Interviewer: An arginine, long and positively charged, follows a cysteine in one loop of our target, a TIGR01244 family sulfur transferase from Psychromonas.

The target sequence is: MLQIKPLTNNFSVSPQISLDDLSVIAVLGYKSVINNRPDGETSDQVENNIIKEKCVELGLEYLYLPVVASQITSKDCQGLSHYLSKMPKPIFAFCRTGTRSCLLWLGSAEDKQILECRVQEAKIQGYQFDMDHLVSLMNG

The starting minibinder is: QQALIEAIEDAQDQLEVQLLAARKEARSHSDSGSRRRRRRLRRMMRIIRRILEILSRIADYLRSLQ

Structure prediction before any mutation:
Amino acid sequence: MLQIKPLTNNFSVSPQISLDDLSVIAVLGYKSVINNRPDGETSDQVENNIIKEKCVELGLEYLYLPVVASQITSKDCQGLSHYLSKMPKPIFAFCRTGTRSCLLWLGSAEDKQILECRVQEAKIQGYQFDMDHLVSLMNG
Amino acid sequence: QQALIEAIEDAQDQLEVQLLAARKEARSHSDSGSRRRRRRLRRMMRIIRRILEILSRIADYLRSLQ
Repeated sequence: MLQIKPLTNNFSVSPQISLDDLSVIAVLGYKSVINNRPDGETSDQVENNIIKEKCVELGLEYLYLPVVASQITSKDCQGLSHYLSKMPKPIFAFCRTGTRSCLLWLGSAEDKQILECRVQEAKIQGYQFDMDHLVSLMNG
Repeated sequence: QQALIEAIEDAQDQLEVQLLAARKEARSHSDSGSRRRRRRLRRMMRIIRRILEILSRIADYLRSLQ
């Protein structure tokens, strides 16, 4: 079941999606897809190249930007921020549960005031993190 | 079965976030006065990694039943 978690008007996160979910994402008006989940985490996982081929078919811009949750750095967060500023909007990002995509977005906040606002939006969608760790990730 | 897989995946992701936090804390306590705390953190990280491995095997088993 597709579970879209909007964080802003232009950016949403989600758990792992199927190929059929991509057709729905395109119909809903998303223009870009970011895949934050490295290939090979589970045996039933759709590989990124197959997701890319479907995105090309649907006219969705696609970015493979994999991260391992336990190894996310400030540089990874800035990488997401860079692509969020350049890719066609609205943007749909996913990983296993949406947690990594959300964490990257939180750590990309430009200052603590922005981070505090983002934390509230993430909390509404069911994502919570320790504020001190988020500030550390932001400041890098 | 799908609900169980989702709960396991949520737990895995939360534990991985705890690993990230522990790694950052261990690096910030590199001086000699923090040796006991670093040892405790490394032990905790080993336990979390073992739990993640067990959860992965359980989730794989559940997926095989579908």

What kind of evidence do we have?

Designer: Every structure and outcome is computed; no binder has been made or tested. Each step changes the template, meaning the best binder so far.

Interviewer: The starting binder has no reliable pose, so we can't assign it contacts. Should S34->N, in its loop, bind worse than the template?

Designer: No, it is predicted to bind about the same. The pose stays uncertain, and S34 remains.

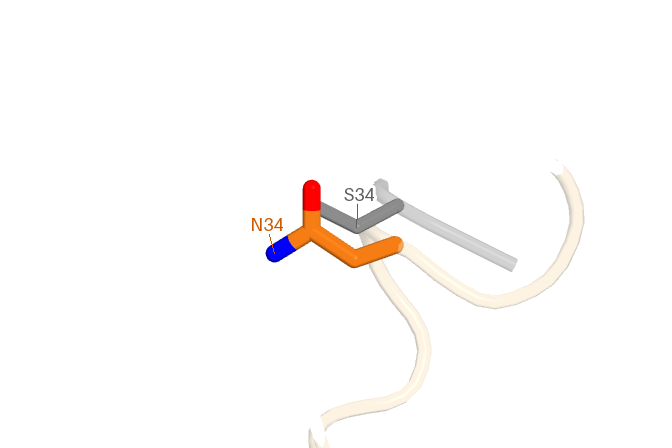
Binder change S34->N, with the old side chain gray and the new one orange; target residues, blue in close-ups, are too distant to appear. Throughout, dashed lines are the polar contacts of just the one model drawn; the description keeps to bonds found in a majority of the models.

Interviewer: What is your verdict on D13->T, Q14->E and R23->Q, in the first helix?

Designer: A predicted hindrance. With no dependable pose, contacts can't explain why.

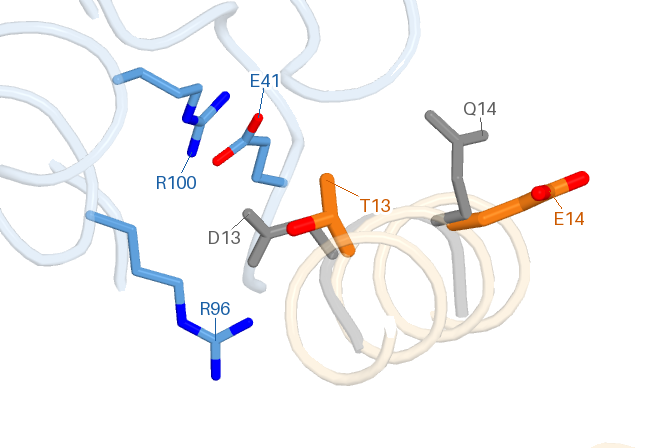
D13->T and Q14->E, with target E41, R96 and R100.

Interviewer: Does D13->Y with K24->N, in the same helix, compromise recognition?

Designer: Yes, modelled recognition suffers, and the binder still has no clear placement.

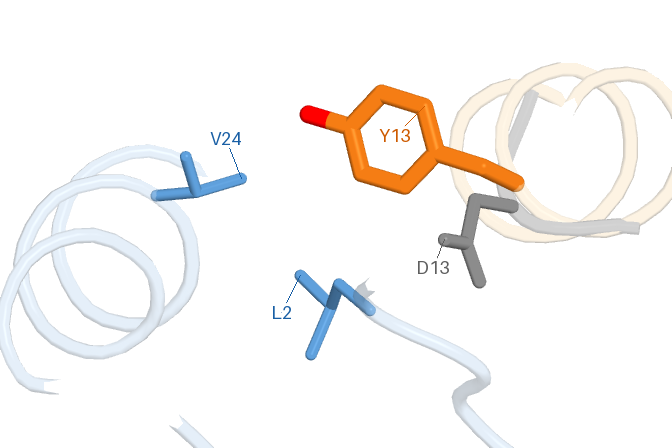
D13->Y, with target L2 and V24.

Interviewer: Is the milder set D13->N, E16->D and K24->R worth pursuing?

Designer: No, it is expected to bind worse. Each side chain resembles its predecessor, but no trustworthy pose shows which difference matters.

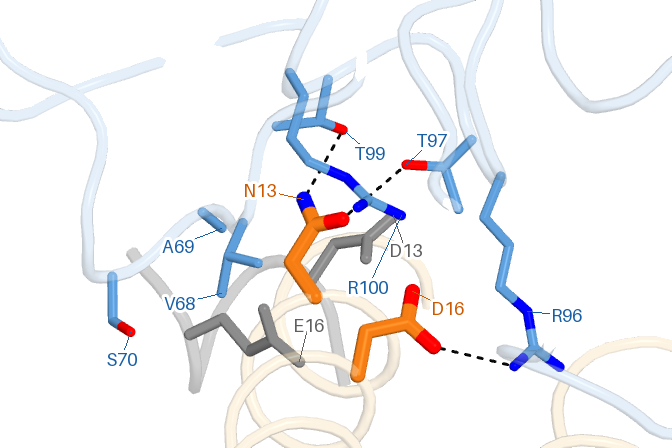
D13->N and E16->D, with target A69, S70, R96 and T97.

Interviewer: Should D10->S, also in the first helix, bind worse?

Designer: Yes, the prediction is worse. Trading this acid for a small polar group leaves the pose unresolved.

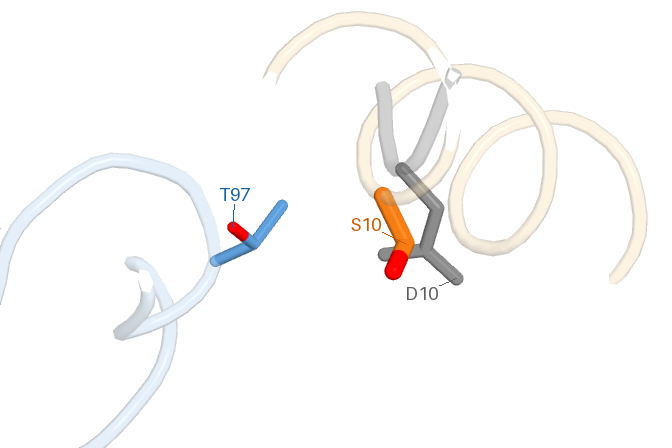
D10->S, with target T97.

Interviewer: Take Q12->M and R23->K in that helix, plus S32->P in the loop. Help, hindrance or neither?

Designer: A computed hindrance, with no reliable contacts to interpret.

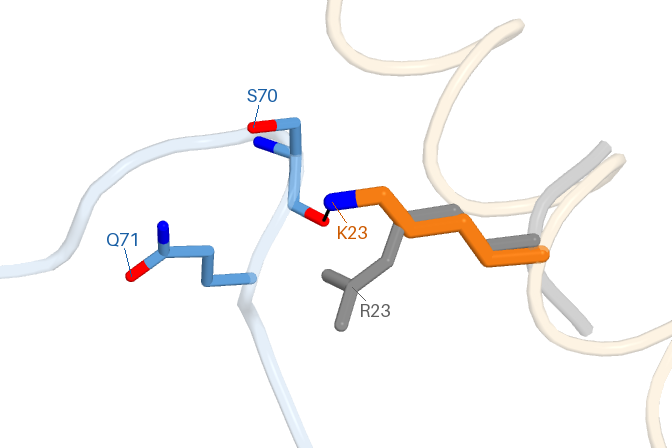
R23->K, with target S70 and Q71.

Interviewer: Does D13->E alone compromise recognition?

Designer: Yes, predicted recognition falls, still without a settled pose. The charge is unchanged, so length may matter here.

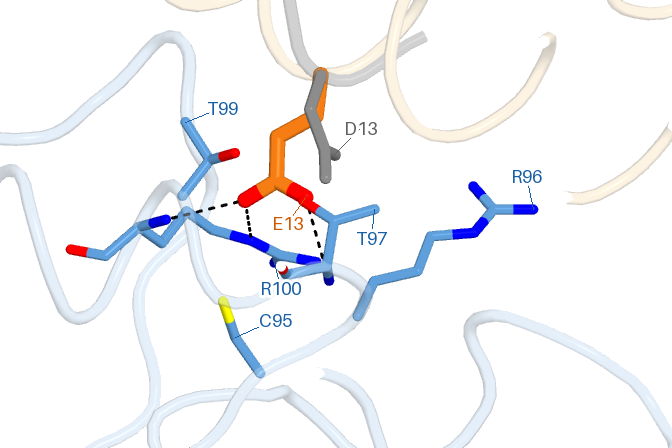
D13->E, with target R96, T97, T99 and R100.

Interviewer: Are E9->I and A21->Q in the first helix, with R63->L in the second, worth pursuing?

Designer: No, modelled binding is worse and placement remains uncertain. The starting design is still the template.

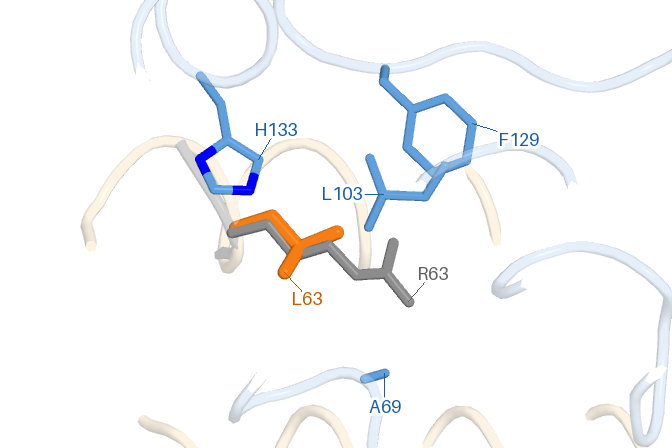
R63->L, with target A69, L103, F129 and H133.

Interviewer: Should D10->F with A21->G bind worse than that template?

Designer: No, it is predicted to bind far better, and both changes carry forward. A credible pose appears, with binder F10 against target T97 and Y127, while G21 only grazes target H133. An aromatic ring can cover those side chains as aspartate or serine cannot, which makes F10 the likelier contributor, though neither change is isolated.

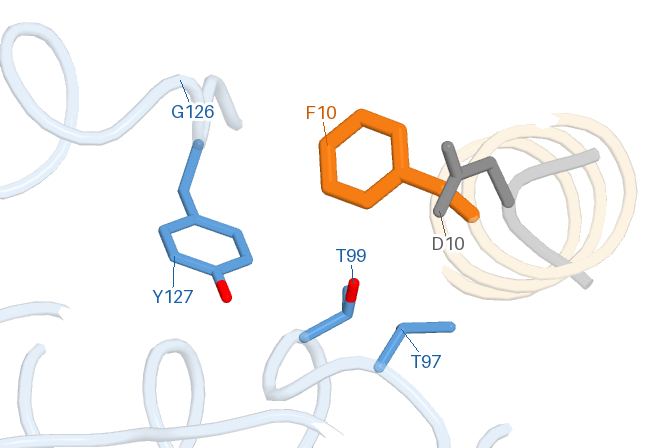
D10->F, with target T97, T99, G126 and Y127.

Interviewer: Binder K24 rests against target S136 and hydrogen-bonds to it. Your verdict on K24->M?

Designer: A large predicted help, and it joins the template. M24 lies against H133 and L137 on a target helix, a patch that probably suits a flexible, nonpolar side chain better than a charged one. Elsewhere, binder Q12 gains contact with target R96, and E16 with target A69 and S70, while binder E9 and Q14 lose hydrogen bonds.

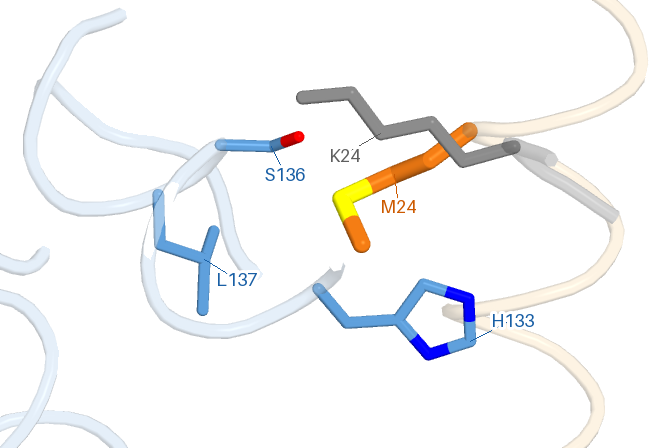
K24->M, with target H133, S136 and L137.

Interviewer: Binder R63 touches target T42 and forms a salt bridge with target D44. Does R63->M compromise recognition?

Designer: Yes, severely in the prediction, so R63 stays. Methionine finds no lasting contact and cannot pair with an acid. Binder Q12 and E16 also lose their recent contacts, suggesting that the arginine helps position the whole binder.

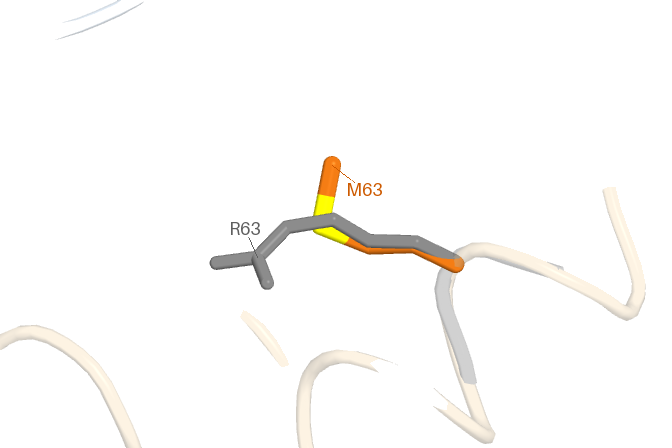
R63->M, with no target residue near enough to draw.

Interviewer: Binder D13 forms a salt bridge with target R96, hydrogen-bonds to target T97 and touches target T99. M24 has its helical patch. Is D13->M with M24->A worth pursuing?

Designer: No, expected binding is far worse, and the pose becomes unreliable. One change removes a charge pair and the other shortens a packing side chain; either or both could be responsible.

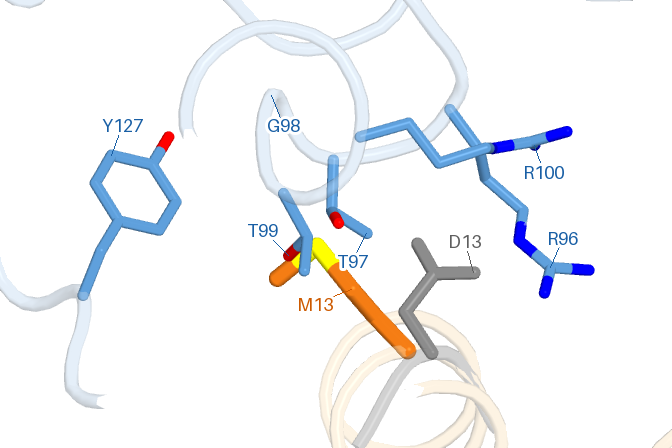
D13->M, with target R96, T97, T99 and Y127.

Interviewer: Binder E9 touches target R96, L19 touches target S70, and E25 hydrogen-bonds to target H133. Should E9->L, L19->I and E25->D together bind worse?

Designer: Yes, far worse by prediction, with no convincing placement. Losing an acid beside the arginine may hurt, but so may isoleucine's branching or aspartate's shorter reach.

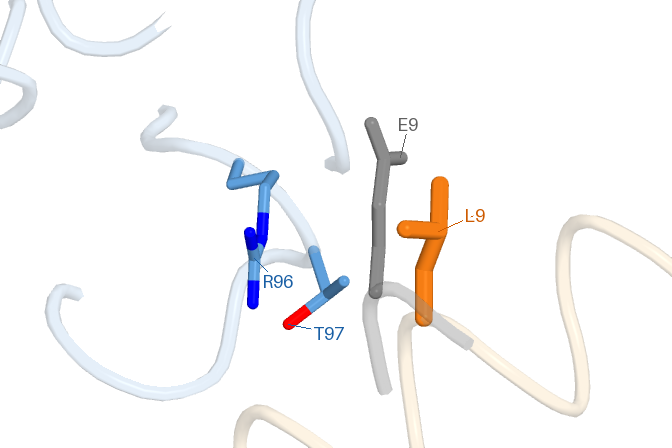
E9->L, with target R96 and T97.

Interviewer: Binder F10 and D13 both contact target T97, among their other partners. How do you judge F10->L with D13->L?

Designer: A large computed hindrance, and the pose is no longer clear. Leucine offers neither a flat ring for target Y127 nor a charge for target R96, so both losses plausibly count.

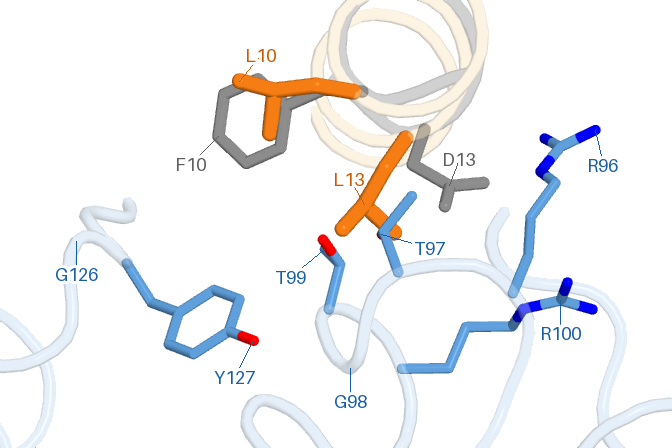
F10->L and D13->L, with target R96, T97, T99 and Y127.

Interviewer: Binder R23 hydrogen-bonds to the backbone of target S70, while binder Q1 and A26 have no stable partners. Do Q1->L, R23->K and A26->Y compromise recognition?

Designer: No, predicted recognition improves, and all three enter the template. K23 keeps the backbone bond, and binder E16 gains one to the same serine. L1 and Y26 make no consistent contact, so the contacts don't reveal which change helps.

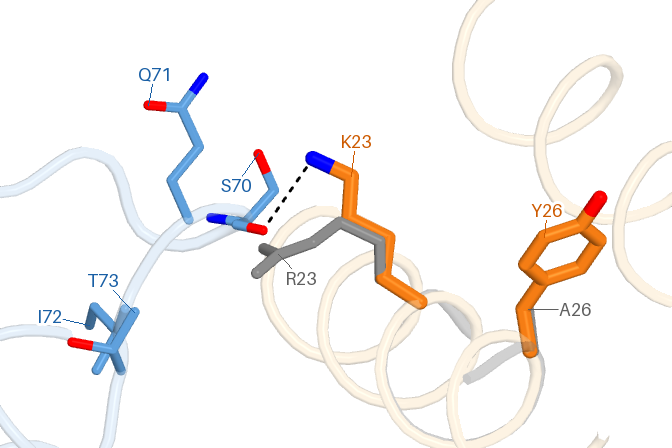
R23->K and A26->Y, with target S70, Q71, I72 and T73.

Interviewer: Binder L20 lies against target S70 and I72, and D13 still pairs with target R96. Is D13->P with L20->K worth pursuing?

Designer: No, modelled binding is far worse, without a dependable pose. Proline removes the acid and tends to disrupt helices, while lysine brings charge to a nonpolar contact. Either might explain it.

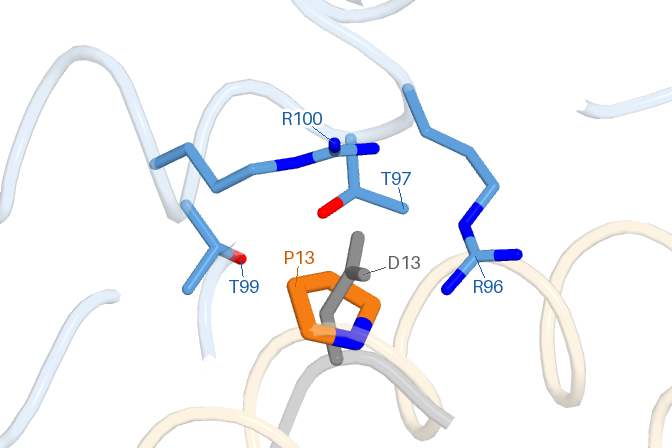
D13->P, with target R96, T97, T99 and R100.

Interviewer: Binder E9 sits against target R96. Should E9->K alone bind worse?

Designer: Yes, it is predicted to bind far worse. K9 still touches that arginine and even hydrogen-bonds to its backbone, and binder Q14 and M24 gain contacts. But E16 loses its hydrogen bonds to target S70, and L19 its packing there. Repulsion between the positive charges may shift the helix.

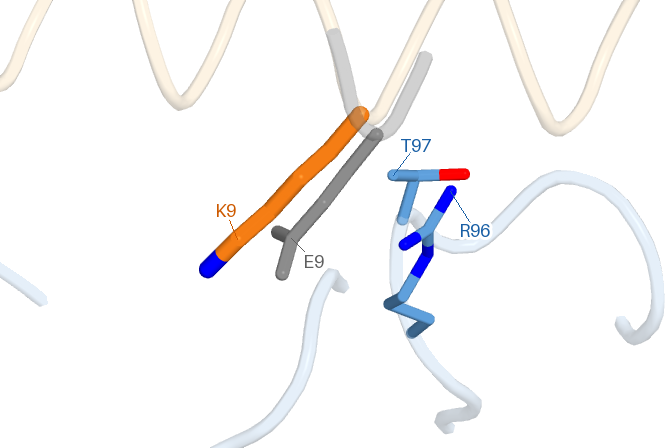
E9->K, with target R96 and T97.

Interviewer: With E9 back beside target R96, and binder V17 against target F129, what is your verdict on E9->Y plus V17->R?

Designer: A large predicted hindrance. The binder adopts a different pose, with Y9 against target K86, M87 and P88, and R17 in a salt bridge with target E110. A long, charged residue may fit poorly beside target F129, though the lost acid could also matter. New contacts need not mean a better design.

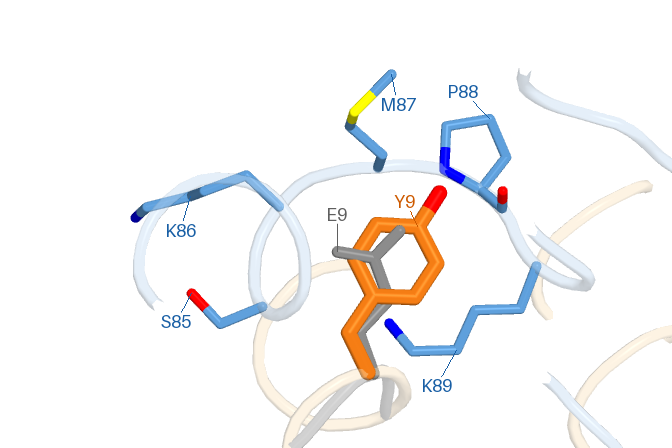
E9->Y, with target K86, M87 and P88.

Interviewer: Which design comes out best overall?

Designer: The one carrying Q1->L, D10->F, A21->G, R23->K, K24->M and A26->Y. It has a confidently modelled interface and is predicted to bind far better than the start.

Its sequence is: LQALIEAIEFAQDQLEVQLLGAKMEYRSHSDSGSRRRRRRLRRMMRIIRRILEILSRIADYLRSLQ

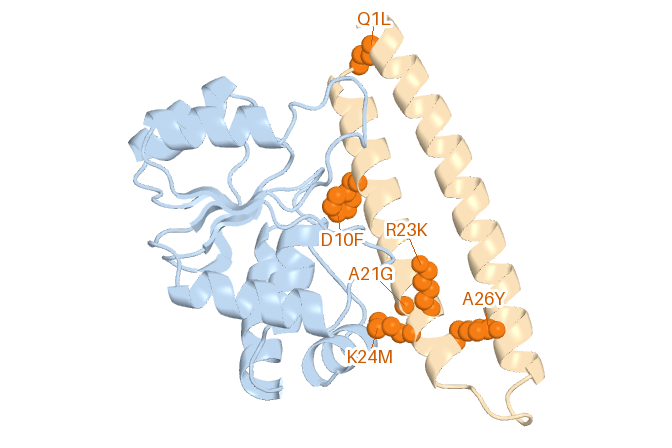
The final complex, with the target pale blue, the binder pale orange and side chains that differ from the start as orange spheres.

Interviewer: So what does this target want from a binder?

Designer: The predictions favor one helix spanning three patches. At the first, binder D13 supplies a short acid for target R96 and T97, and F10 an aromatic ring for target T97 and Y127. Binder E9 and Q12 also rest against the arginine.

At the second, the target loop around S70, binder E16 and K23 offer hydrogen bonds while L19 and L20 provide packing. At the third, the predictions favor nonpolar side chains: V17 for target F129, and M24 for target H133 and L137. From the binder's second helix, R63 reaches target T42.

Single changes best support methionine over lysine at 24, arginine over methionine at 63, and glutamate over lysine at 9. The other preferences rest mainly on grouped changes or modelled contacts. The predictions argue against positive charge at 9 and, less certainly, at 17 and 20. They also favor leaving D13 alone, since every variant replacing it fares worse.